# Exploring a nanobody interface with a replication protein O domain

The surface this nanobody covers is a stretch of β-strands rich in aromatic side chains, bordered by a helix and a short loop. It belongs to a Lachnospiraceae protein containing a bacteriophage lambda replication protein O N-terminal domain.

Target sequence, possibly one domain of the protein: MNGKFTCNSSAVTDEKLSRSAKWLYVVISYLYSQYGFKTGYFYRTNGQMLEDAGISPMTLKTAKKELVDNEYIKVWHHNTNENNKNIRVCFYSILK

Starting nanobody: EVQVVESGGGLVQPGGSLRLSCAASGFAPSEDILIFGWYRQAPGNQHERVAIIALKGQTLYPDSVKGRFTISRDNAKNTGYLQMNSLKSEDTAVYYCATPLLLRGNRLEHYWGQGTQVTVSS

The two are predicted to dock like this:
Amino acid sequence: MNGKFTCNSSAVTDEKLSRSAKWLYVVISYLYSQYGFKTGYFYRTNGQMLEDAGISPMTLKTAKKELVDNEYIKVWHHNTNENNKNIRVCFYSILK
Amino acid sequence: EVQVVESGGGLVQPGGSLRLSCAASGFAPSEDILIFGWYRQAPGNQHERVAIIALKGQTLYPDSVKGRFTISRDNAKNTGYLQMNSLKSEDTAVYYCATPLLLRGNRLEHYWGQGTQVTVSS
Repeated sequence: MNGKFTCNSSAVTDEKLSRSAKWLYVVISYLYSQYGFKTGYFYRTNGQMLEDAGISPMTLKTAKKELVDNEYIKVWHHNTNENNKNIRVCFYSILK
Repeated sequence: EVQVVESGGGLVQPGGSLRLSCAASGFAPSEDILIFGWYRQAPGNQHERVAIIALKGQTLYPDSVKGRFTISRDNAKNTGYLQMNSLKSEDTAVYYCATPLLLRGNRLEHYWGQGTQVTVSS
């Protein structure tokens, strides 16, 4: 990889995706290129993803659902306790 | 110490089947195995993801094996399985199992097995 990443360009014209979902897909594709290459997935807490994407929590929730429903990504989560704080860790993989 | 051990590889004719096992041990009683991942590498080729299964059973396959390979897991035994059917010469590779452990500070550390050889002779 020459410091470039790729994503499915059909997302740009997909009328089923809001502008925010298209942006989130770009962010996820970048993160996948950086951290998901070896294993086929990467992980983020919701707080990390909010910071990476620069969007609100409600926008993240909605955009993520759009991408899942339209089979652009697959998402799993695991809830854990760290220093008496409940933390949700989300795993992301690119489907297309 | 967390350990991951693959088994079930071997020599098989084209069209045949093999079942690989991935036994994970050394986890604390409260620790869940979040993902079993199967990967393969043939000489001269890049590492390829073959199958992933998450704790609650969600699976992911690349097009090259979809419909032929099935990943499963037995959470009581901390063991993942890869059923490989309709094997082709292109499936010849060393197969590795990996599982993540979520560490403090939300770091993932992956534990890899030693690999098991699968050879599909033409």

The binder's CDR1 loop lies against target Y41, H78 and F91. CDR2 meets target Y41, K74 and W76, while CDR3 stretches from target T39 to E82. Numbering is sequential along each chain, with no antibody scheme, and all mutations are in the binder.

Each effect comes from a model's assessment of a predicted interface, so structures and outcomes are computed, not measured. Every trial modifies the current lead, the best design up to that point.

## L60→T and L108→H

Binder L60 grazes target S93 and L95, while L108 rests on target Y43 and F91 and forms a backbone hydrogen bond to Y43. Can both leucines turn polar?

Predicted affinity falls, and the starting design stays. The model cannot place this variant reliably, so lost hydrophobic packing is only a possible explanation.

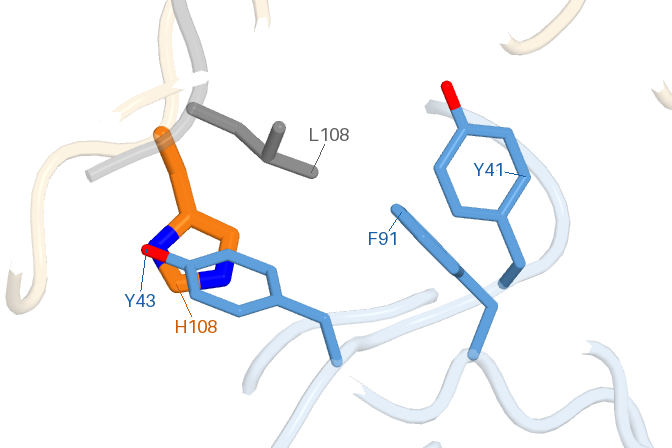
L108→H overlaid on the earlier pose, with the old side chain gray, the new one orange, and target Y41, Y43 and F91 blue. Dashes in these pictures mark polar contacts in a single prediction; some don't hold up in repeat predictions, and the text doesn't count them.

## L60→F and G105→A

Binder L60 lightly touches target S93 and L95, and the backbone of G105 hydrogen-bonds to target E82. What if both grow?

The pair is predicted to destabilize the complex and is dropped. No dependable pose emerges. The ring may crowd its neighbors, or alanine may restrict a turn that needs glycine's flexibility.

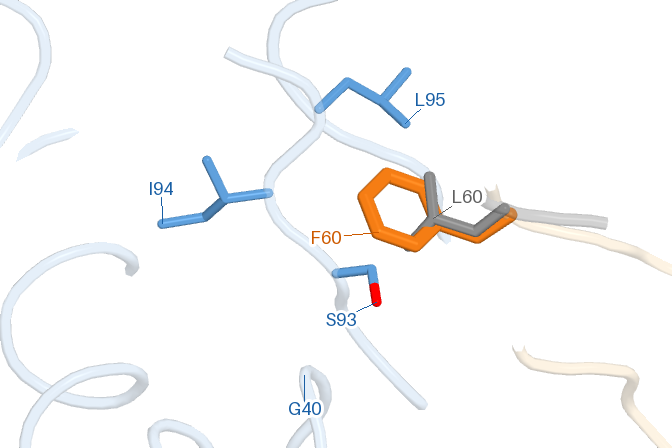
L60→F near target G40, S93, I94 and L95.

## N106→F

In CDR3, N106 contacts the target through a backbone hydrogen bond to Y43. What does an aromatic side chain do here?

It is expected to enhance affinity, and the variant becomes the current lead. F106 keeps the bond and adds packing against target T45, E82 and I87. The ring probably buries surface that asparagine leaves open.

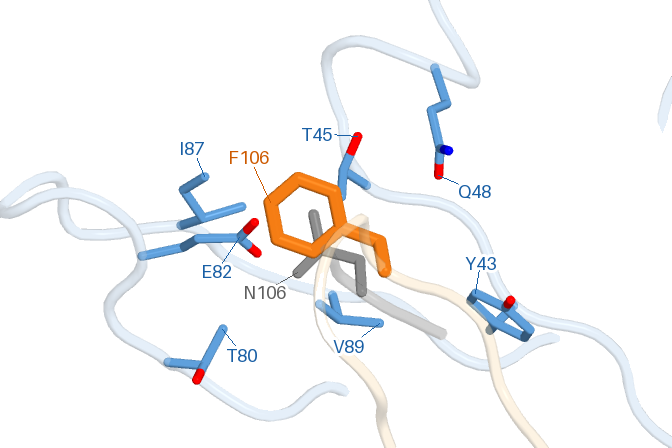
N106→F among target Y43, T45, T80, E82 and I87.

## I35→V and L60→V

In the current lead, I35 touches target Y41, W76 and F91, and L60 lies against target K74 and W76. How does shortening both to valine play out?

Predicted affinity rises, and both mutations carry forward. V35 retains only target Y41, while V60 sits against target K74 and L95. Smaller side chains might let the surfaces settle together, but the contacts do not explain the gain or show which mutation supplies it.

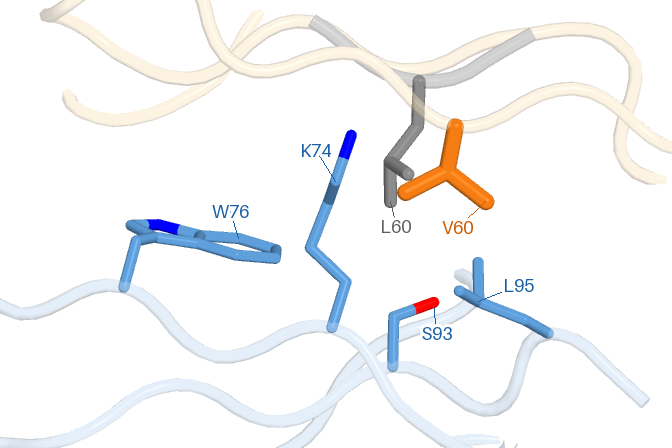
L60→V beside target K74, W76, S93 and L95.

## E31→D

E31 in CDR1 has no lasting contact with the target. Does a shorter acid matter?

Predicted affinity is essentially unchanged, so the current lead stands. D31 also finds no steady partner, as one might expect when the same charge stays outside the interface.

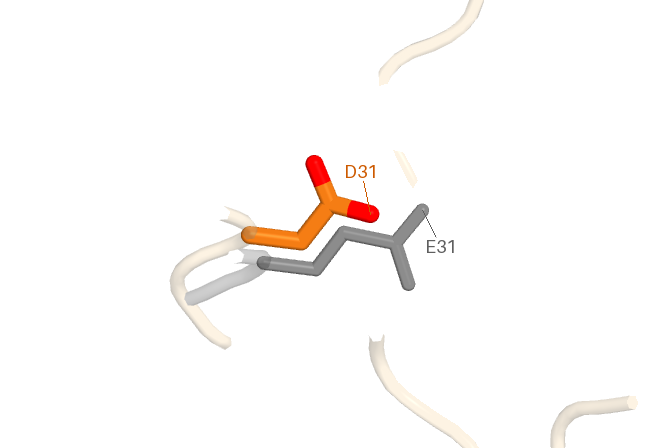
E31→D, with no target residue close enough to draw.

## V35→I and F106→N

Binder V35 touches target Y41. F106 now meets target T80, E82 and I87, with its backbone bonded to Y43. What happens when both revert?

By the model, this variant is less likely to bind, and neither reversion is kept. I35 regains target W76 and F91, while N106 keeps only the backbone bond. Losing the ring is a plausible cause, given its earlier benefit alone.

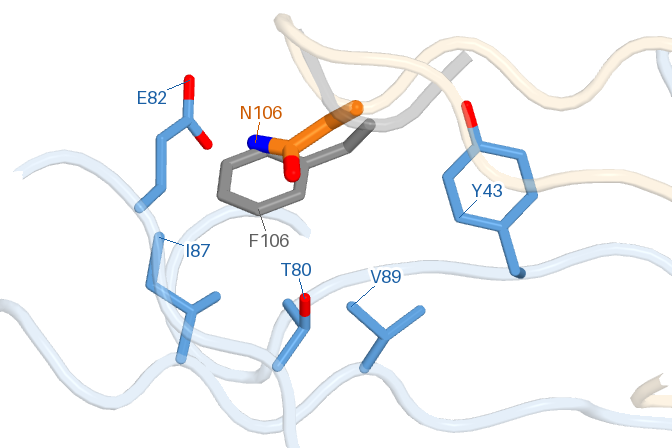
F106→N near target Y43, T80, E82 and I87.

## I52→Y and L108→V

I52 in CDR2 nestles against target Y41 and W76. Binder L108 covers target Y43 and F91 and bonds to Y43 through its backbone. Can the first grow while the second shrinks?

Predicted affinity falls sharply, and the pair is discarded. There is no trustworthy pose to inspect, though tyrosine could be too bulky or valine too short.

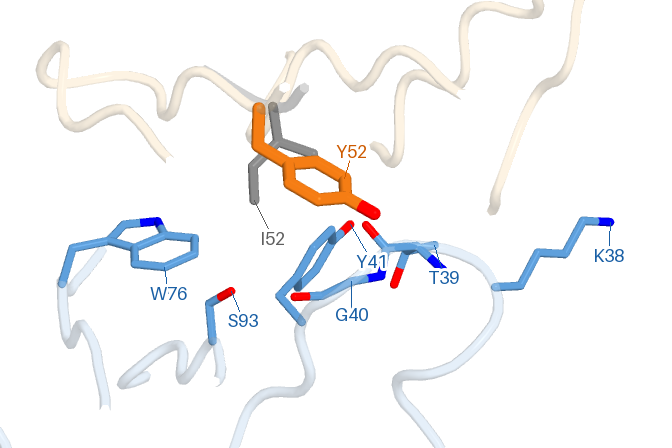
I52→Y near target G40, Y41, W76 and S93.

## Q58→E

Q58 in CDR2 leans on target W76. What does a negative charge of similar shape bring?

The design is about as likely to bind as before, by the model, and Q58 stays. E58 holds the same contact, presumably because its shape is so similar. Elsewhere, binder V60 loses touch with target L95.

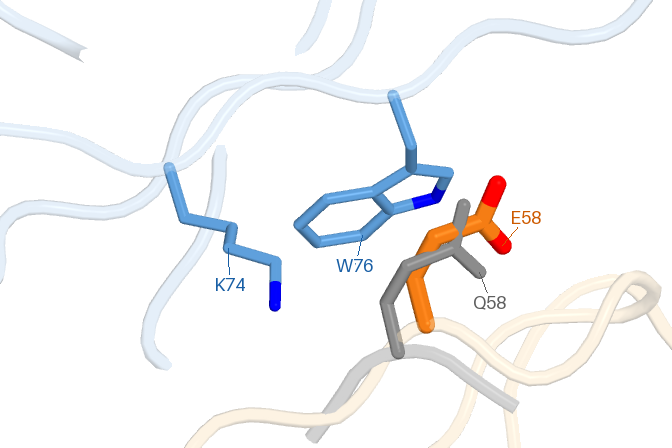
Q58→E beside target K74 and W76.

## H110→N

H110 in CDR3 lies against target T39 and Y41 and hydrogen-bonds to Y41. Can a smaller polar residue stand in?

The mutation is predicted to destabilize the complex greatly and is rejected. N110 only skims those residues, suggesting it lacks the reach to pack and bond. Binder R49 also trades its hydrogen bond to target Y32 for one to the backbone of target G40.

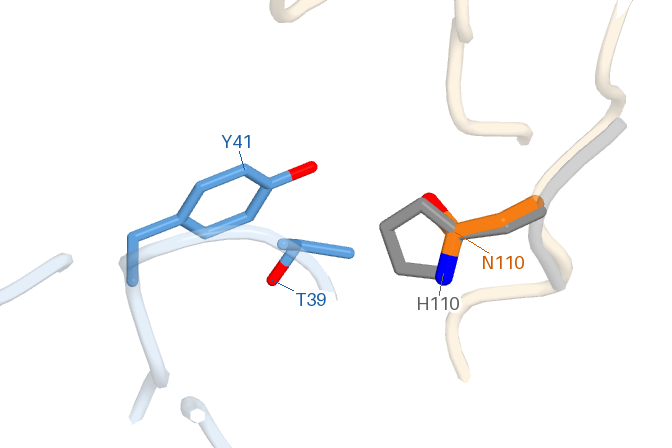
H110→N beside target T39 and Y41.

## H110→Y

What about a larger ring in place of binder H110, with its packing against target T39 and Y41 and its bond to Y41?

Tyrosine is expected to reduce affinity, though less than asparagine, so histidine remains. Y110 preserves the packing but loses the hydrogen bond, and binder V60 slips off target L95. A ring alone seems insufficient.

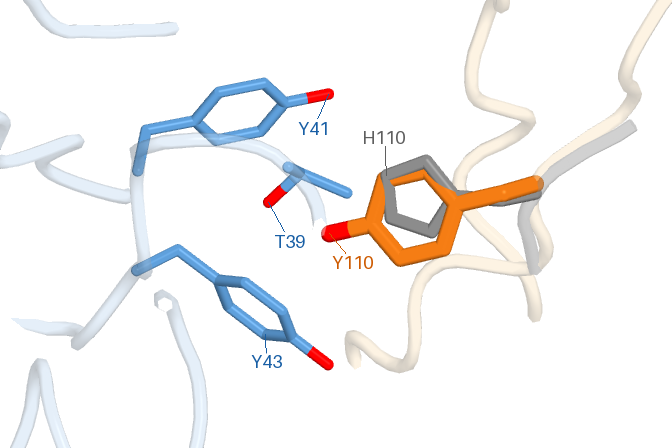
H110→Y with target T39, Y41 and Y43.

## P100→N

P100 in CDR3 just brushes target Y41. Does a side chain capable of hydrogen bonding make a difference?

Predicted affinity holds roughly steady, and proline stays. N100 does bond to target Y41. Meanwhile, binder R49 exchanges its bond to target Y32 for bonds to S93 and the G40 backbone, and binder V60 leaves target L95. The gains and losses may cancel.

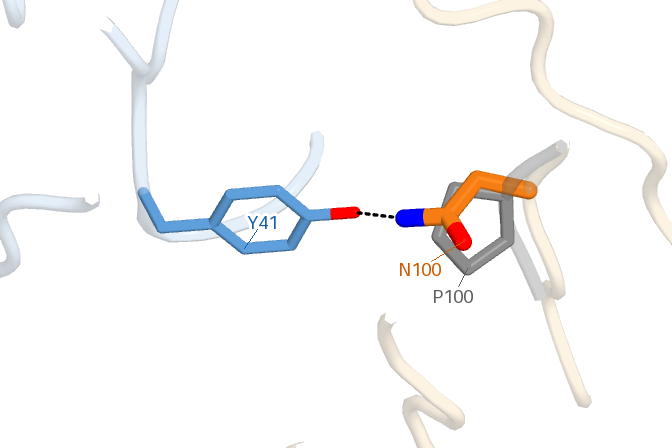
P100→N next to target Y41.

## F106→N, R107→K and H110→D

Binder F106 contacts target T80, E82 and I87, plus Y43 through its backbone. Binder R107 grazes that tyrosine, and H110 engages target T39 and Y41. How does CDR3 take all three mutations?

This variant is far less likely to bind, by the model, and is set aside. Its placement is uncertain, but it removes the rings at 106 and 110, both favored in single-mutation trials.

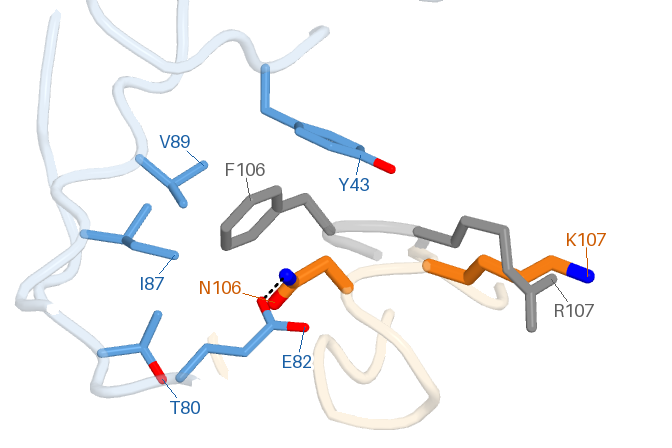
F106→N and R107→K near target Y43, T80, E82 and I87.

## R104→N

R104 in CDR3 hydrogen-bonds to target N83. Will a shorter, neutral side chain serve?

Predicted affinity falls, so arginine is retained. N104 loses the bond and makes only glancing contact with target E82. Arginine's length probably helps, and its positive charge may suit the nearby acid.

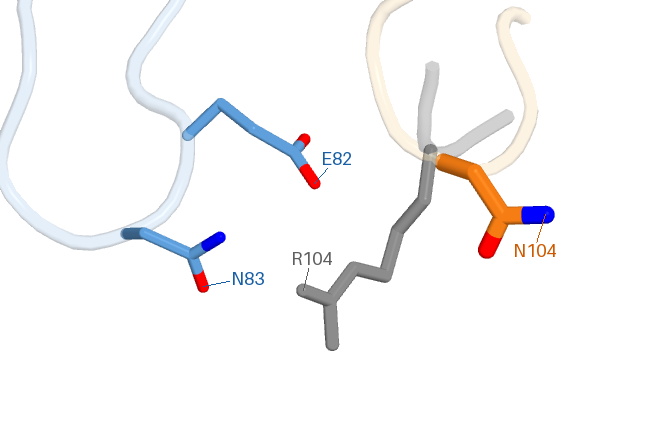
R104→N by target E82 and N83.

## E31→D, Q58→E and L108→M

Binder E31 has no steady partner, Q58 rests on target W76, and L108 covers target Y43 and F91 with a backbone bond to Y43. What do these three modest mutations do together?

They are predicted to stabilize the complex, and all enter the current lead. D31 stays free, E58 touches target K74 as well as W76, and M108 keeps leucine's contacts. Binder V60 loses target L95.

The first two mutations made little difference separately, so flexible methionine may fit the aromatic pair better. It is never tested alone, however, and a joint effect remains possible.

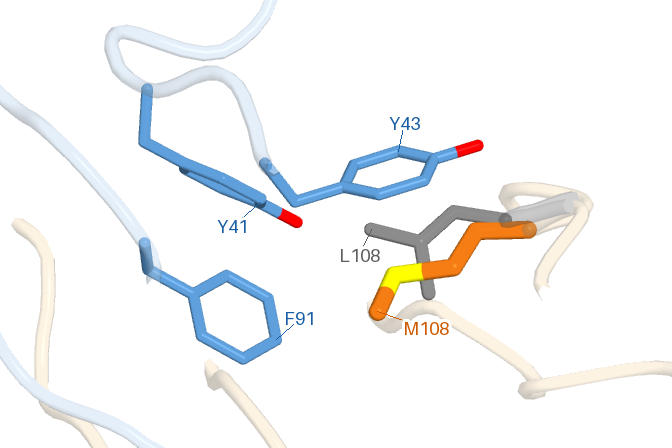
L108→M against target Y41, Y43 and F91.

## H110→F

In the current lead, H110 touches target T39 and hydrogen-bonds to Y41. Can a nonpolar ring fill the site?

Phenylalanine is expected to reduce affinity substantially and is not adopted. F110 lies against both target residues, but its side chain cannot form the bond. As with asparagine and tyrosine, that missing bond is a likely cause.

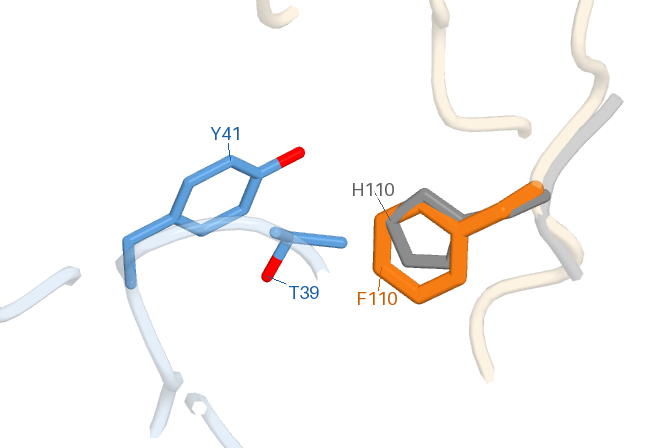
H110→F beside target T39 and Y41.

## I52→V, R104→N and H110→F

Binder I52 meets target G40, Y41 and W76, R104 now only brushes target E82, and H110 holds target T39 and Y41. What follows from mutating them together?

Predicted affinity falls steeply, leaving the current lead in place. The model settles on no clear pose. H110→F could account for the drop by itself, so this says little about valine at 52.

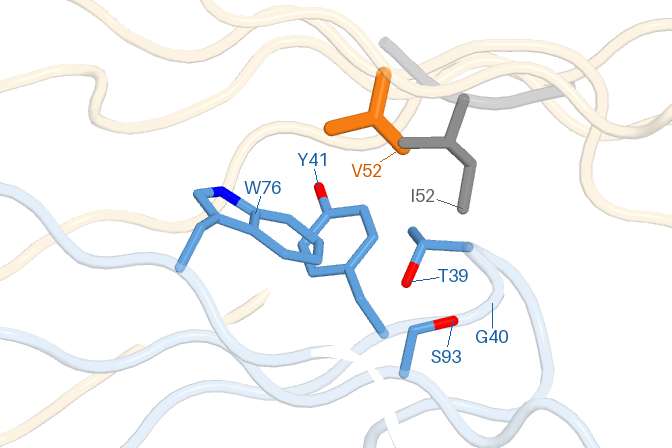
I52→V near target G40, Y41 and W76.

## L34→N, V35→W and A54→V

Binder L34 sits against target H78 and F91, V35 against target Y41, and A54 against target W76. How does this aromatic surface receive one polar residue and two larger ones?

The trio is predicted to destabilize the complex severely and goes no further. Without a reliable structure, lost hydrophobic contact at 34 and crowding at 35 or 54 are all candidates.

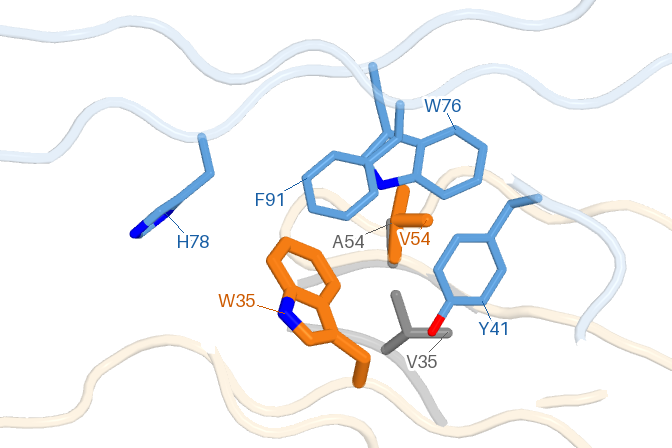
V35→W and A54→V overlaid on the earlier pose, with target Y41, W76, H78 and F91.

## D32→K and H110→D

D32 in CDR1 scarcely reaches target H78, while binder H110 touches target T39 and bonds to Y41. What if one charge is reversed and another introduced?

By the model, binding becomes much less likely, and neither mutation is kept. The new contacts are unresolved, although the other trials at 110 make the loss of histidine a reasonable suspect.

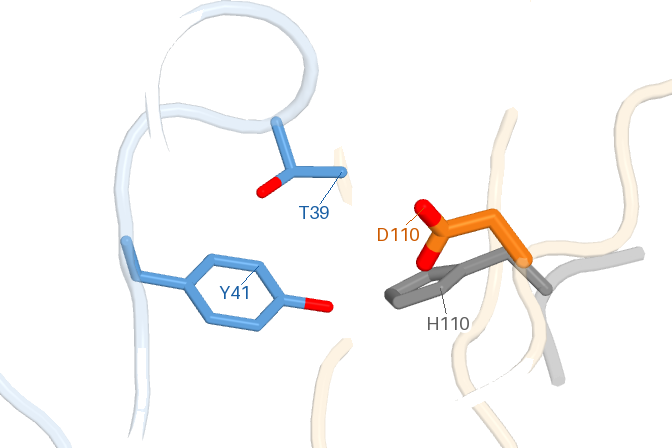
H110→D beside target T39 and Y41.

## D32→W, I52→L and E58→Y

Binder D32 skims target H78, I52 fits against target G40, Y41 and W76, and E58 lies along target K74 and W76. Do two aromatics and a differently branched side chain suit this face?

The combination is expected to reduce affinity greatly, and the current lead stands. No convincing pose shows why. Added bulk, lost negative charge or altered branching could each contribute.

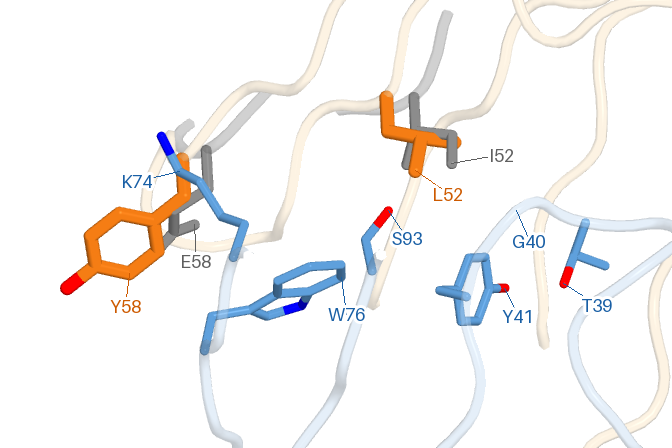
I52→L and E58→Y near target G40, Y41, K74 and W76.

## The resulting design

The best design overall comes from the trial combining E31→D, Q58→E and L108→M, and it also carries I35→V, L60→V and N106→F. Its predicted affinity is far above that of the start, with moderate confidence in the modelled interface.

Final sequence: EVQVVESGGGLVQPGGSLRLSCAASGFAPSDDILVFGWYRQAPGNQHERVAIIALKGETVYPDSVKGRFTISRDNAKNTGYLQMNSLKSEDTAVYYCATPLLLRGFRMEHYWGQGTQVTVSS

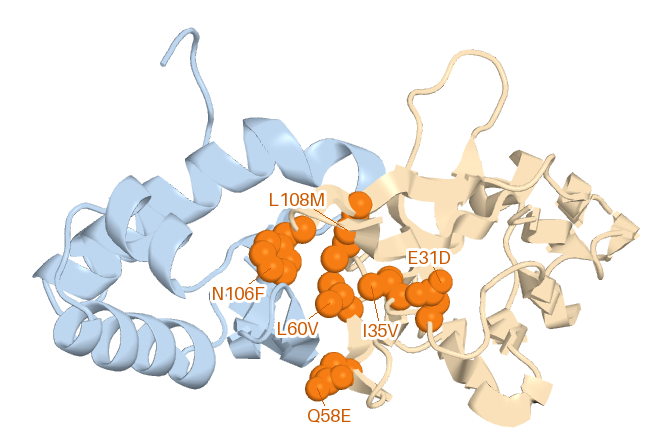
The final complex, with the target pale blue, the binder pale orange, and side chains that differ from the start as orange spheres.

## What this target wants from a binder

The predictions most clearly favor histidine at binder position 110, where it touches target T39 and hydrogen-bonds to Y41. Elsewhere in CDR3, they prefer phenylalanine to asparagine at 106, against target E82 and I87, and arginine to asparagine at 104. Methionine or leucine at 108 provides hydrophobic cover for target Y43 and F91.

Across the target's strands, the favored design uses compact aliphatic residues: binder L34, V35, I52, A54 and V60. Glutamate or glutamine fits at 58, beside target W76. The backbones of binder T59, G105 and M108 hydrogen-bond to target K74, E82 and Y43, respectively, while framework residues Y39, H47, R49 and W112 hold the target's helical edge.

The predictions argue against replacing H110, even with another aromatic ring. They also disfavor combinations that put large rings into CDR1 or CDR2, or polar residues at 34, 60 and 108, although those trials cannot assign blame to any single position.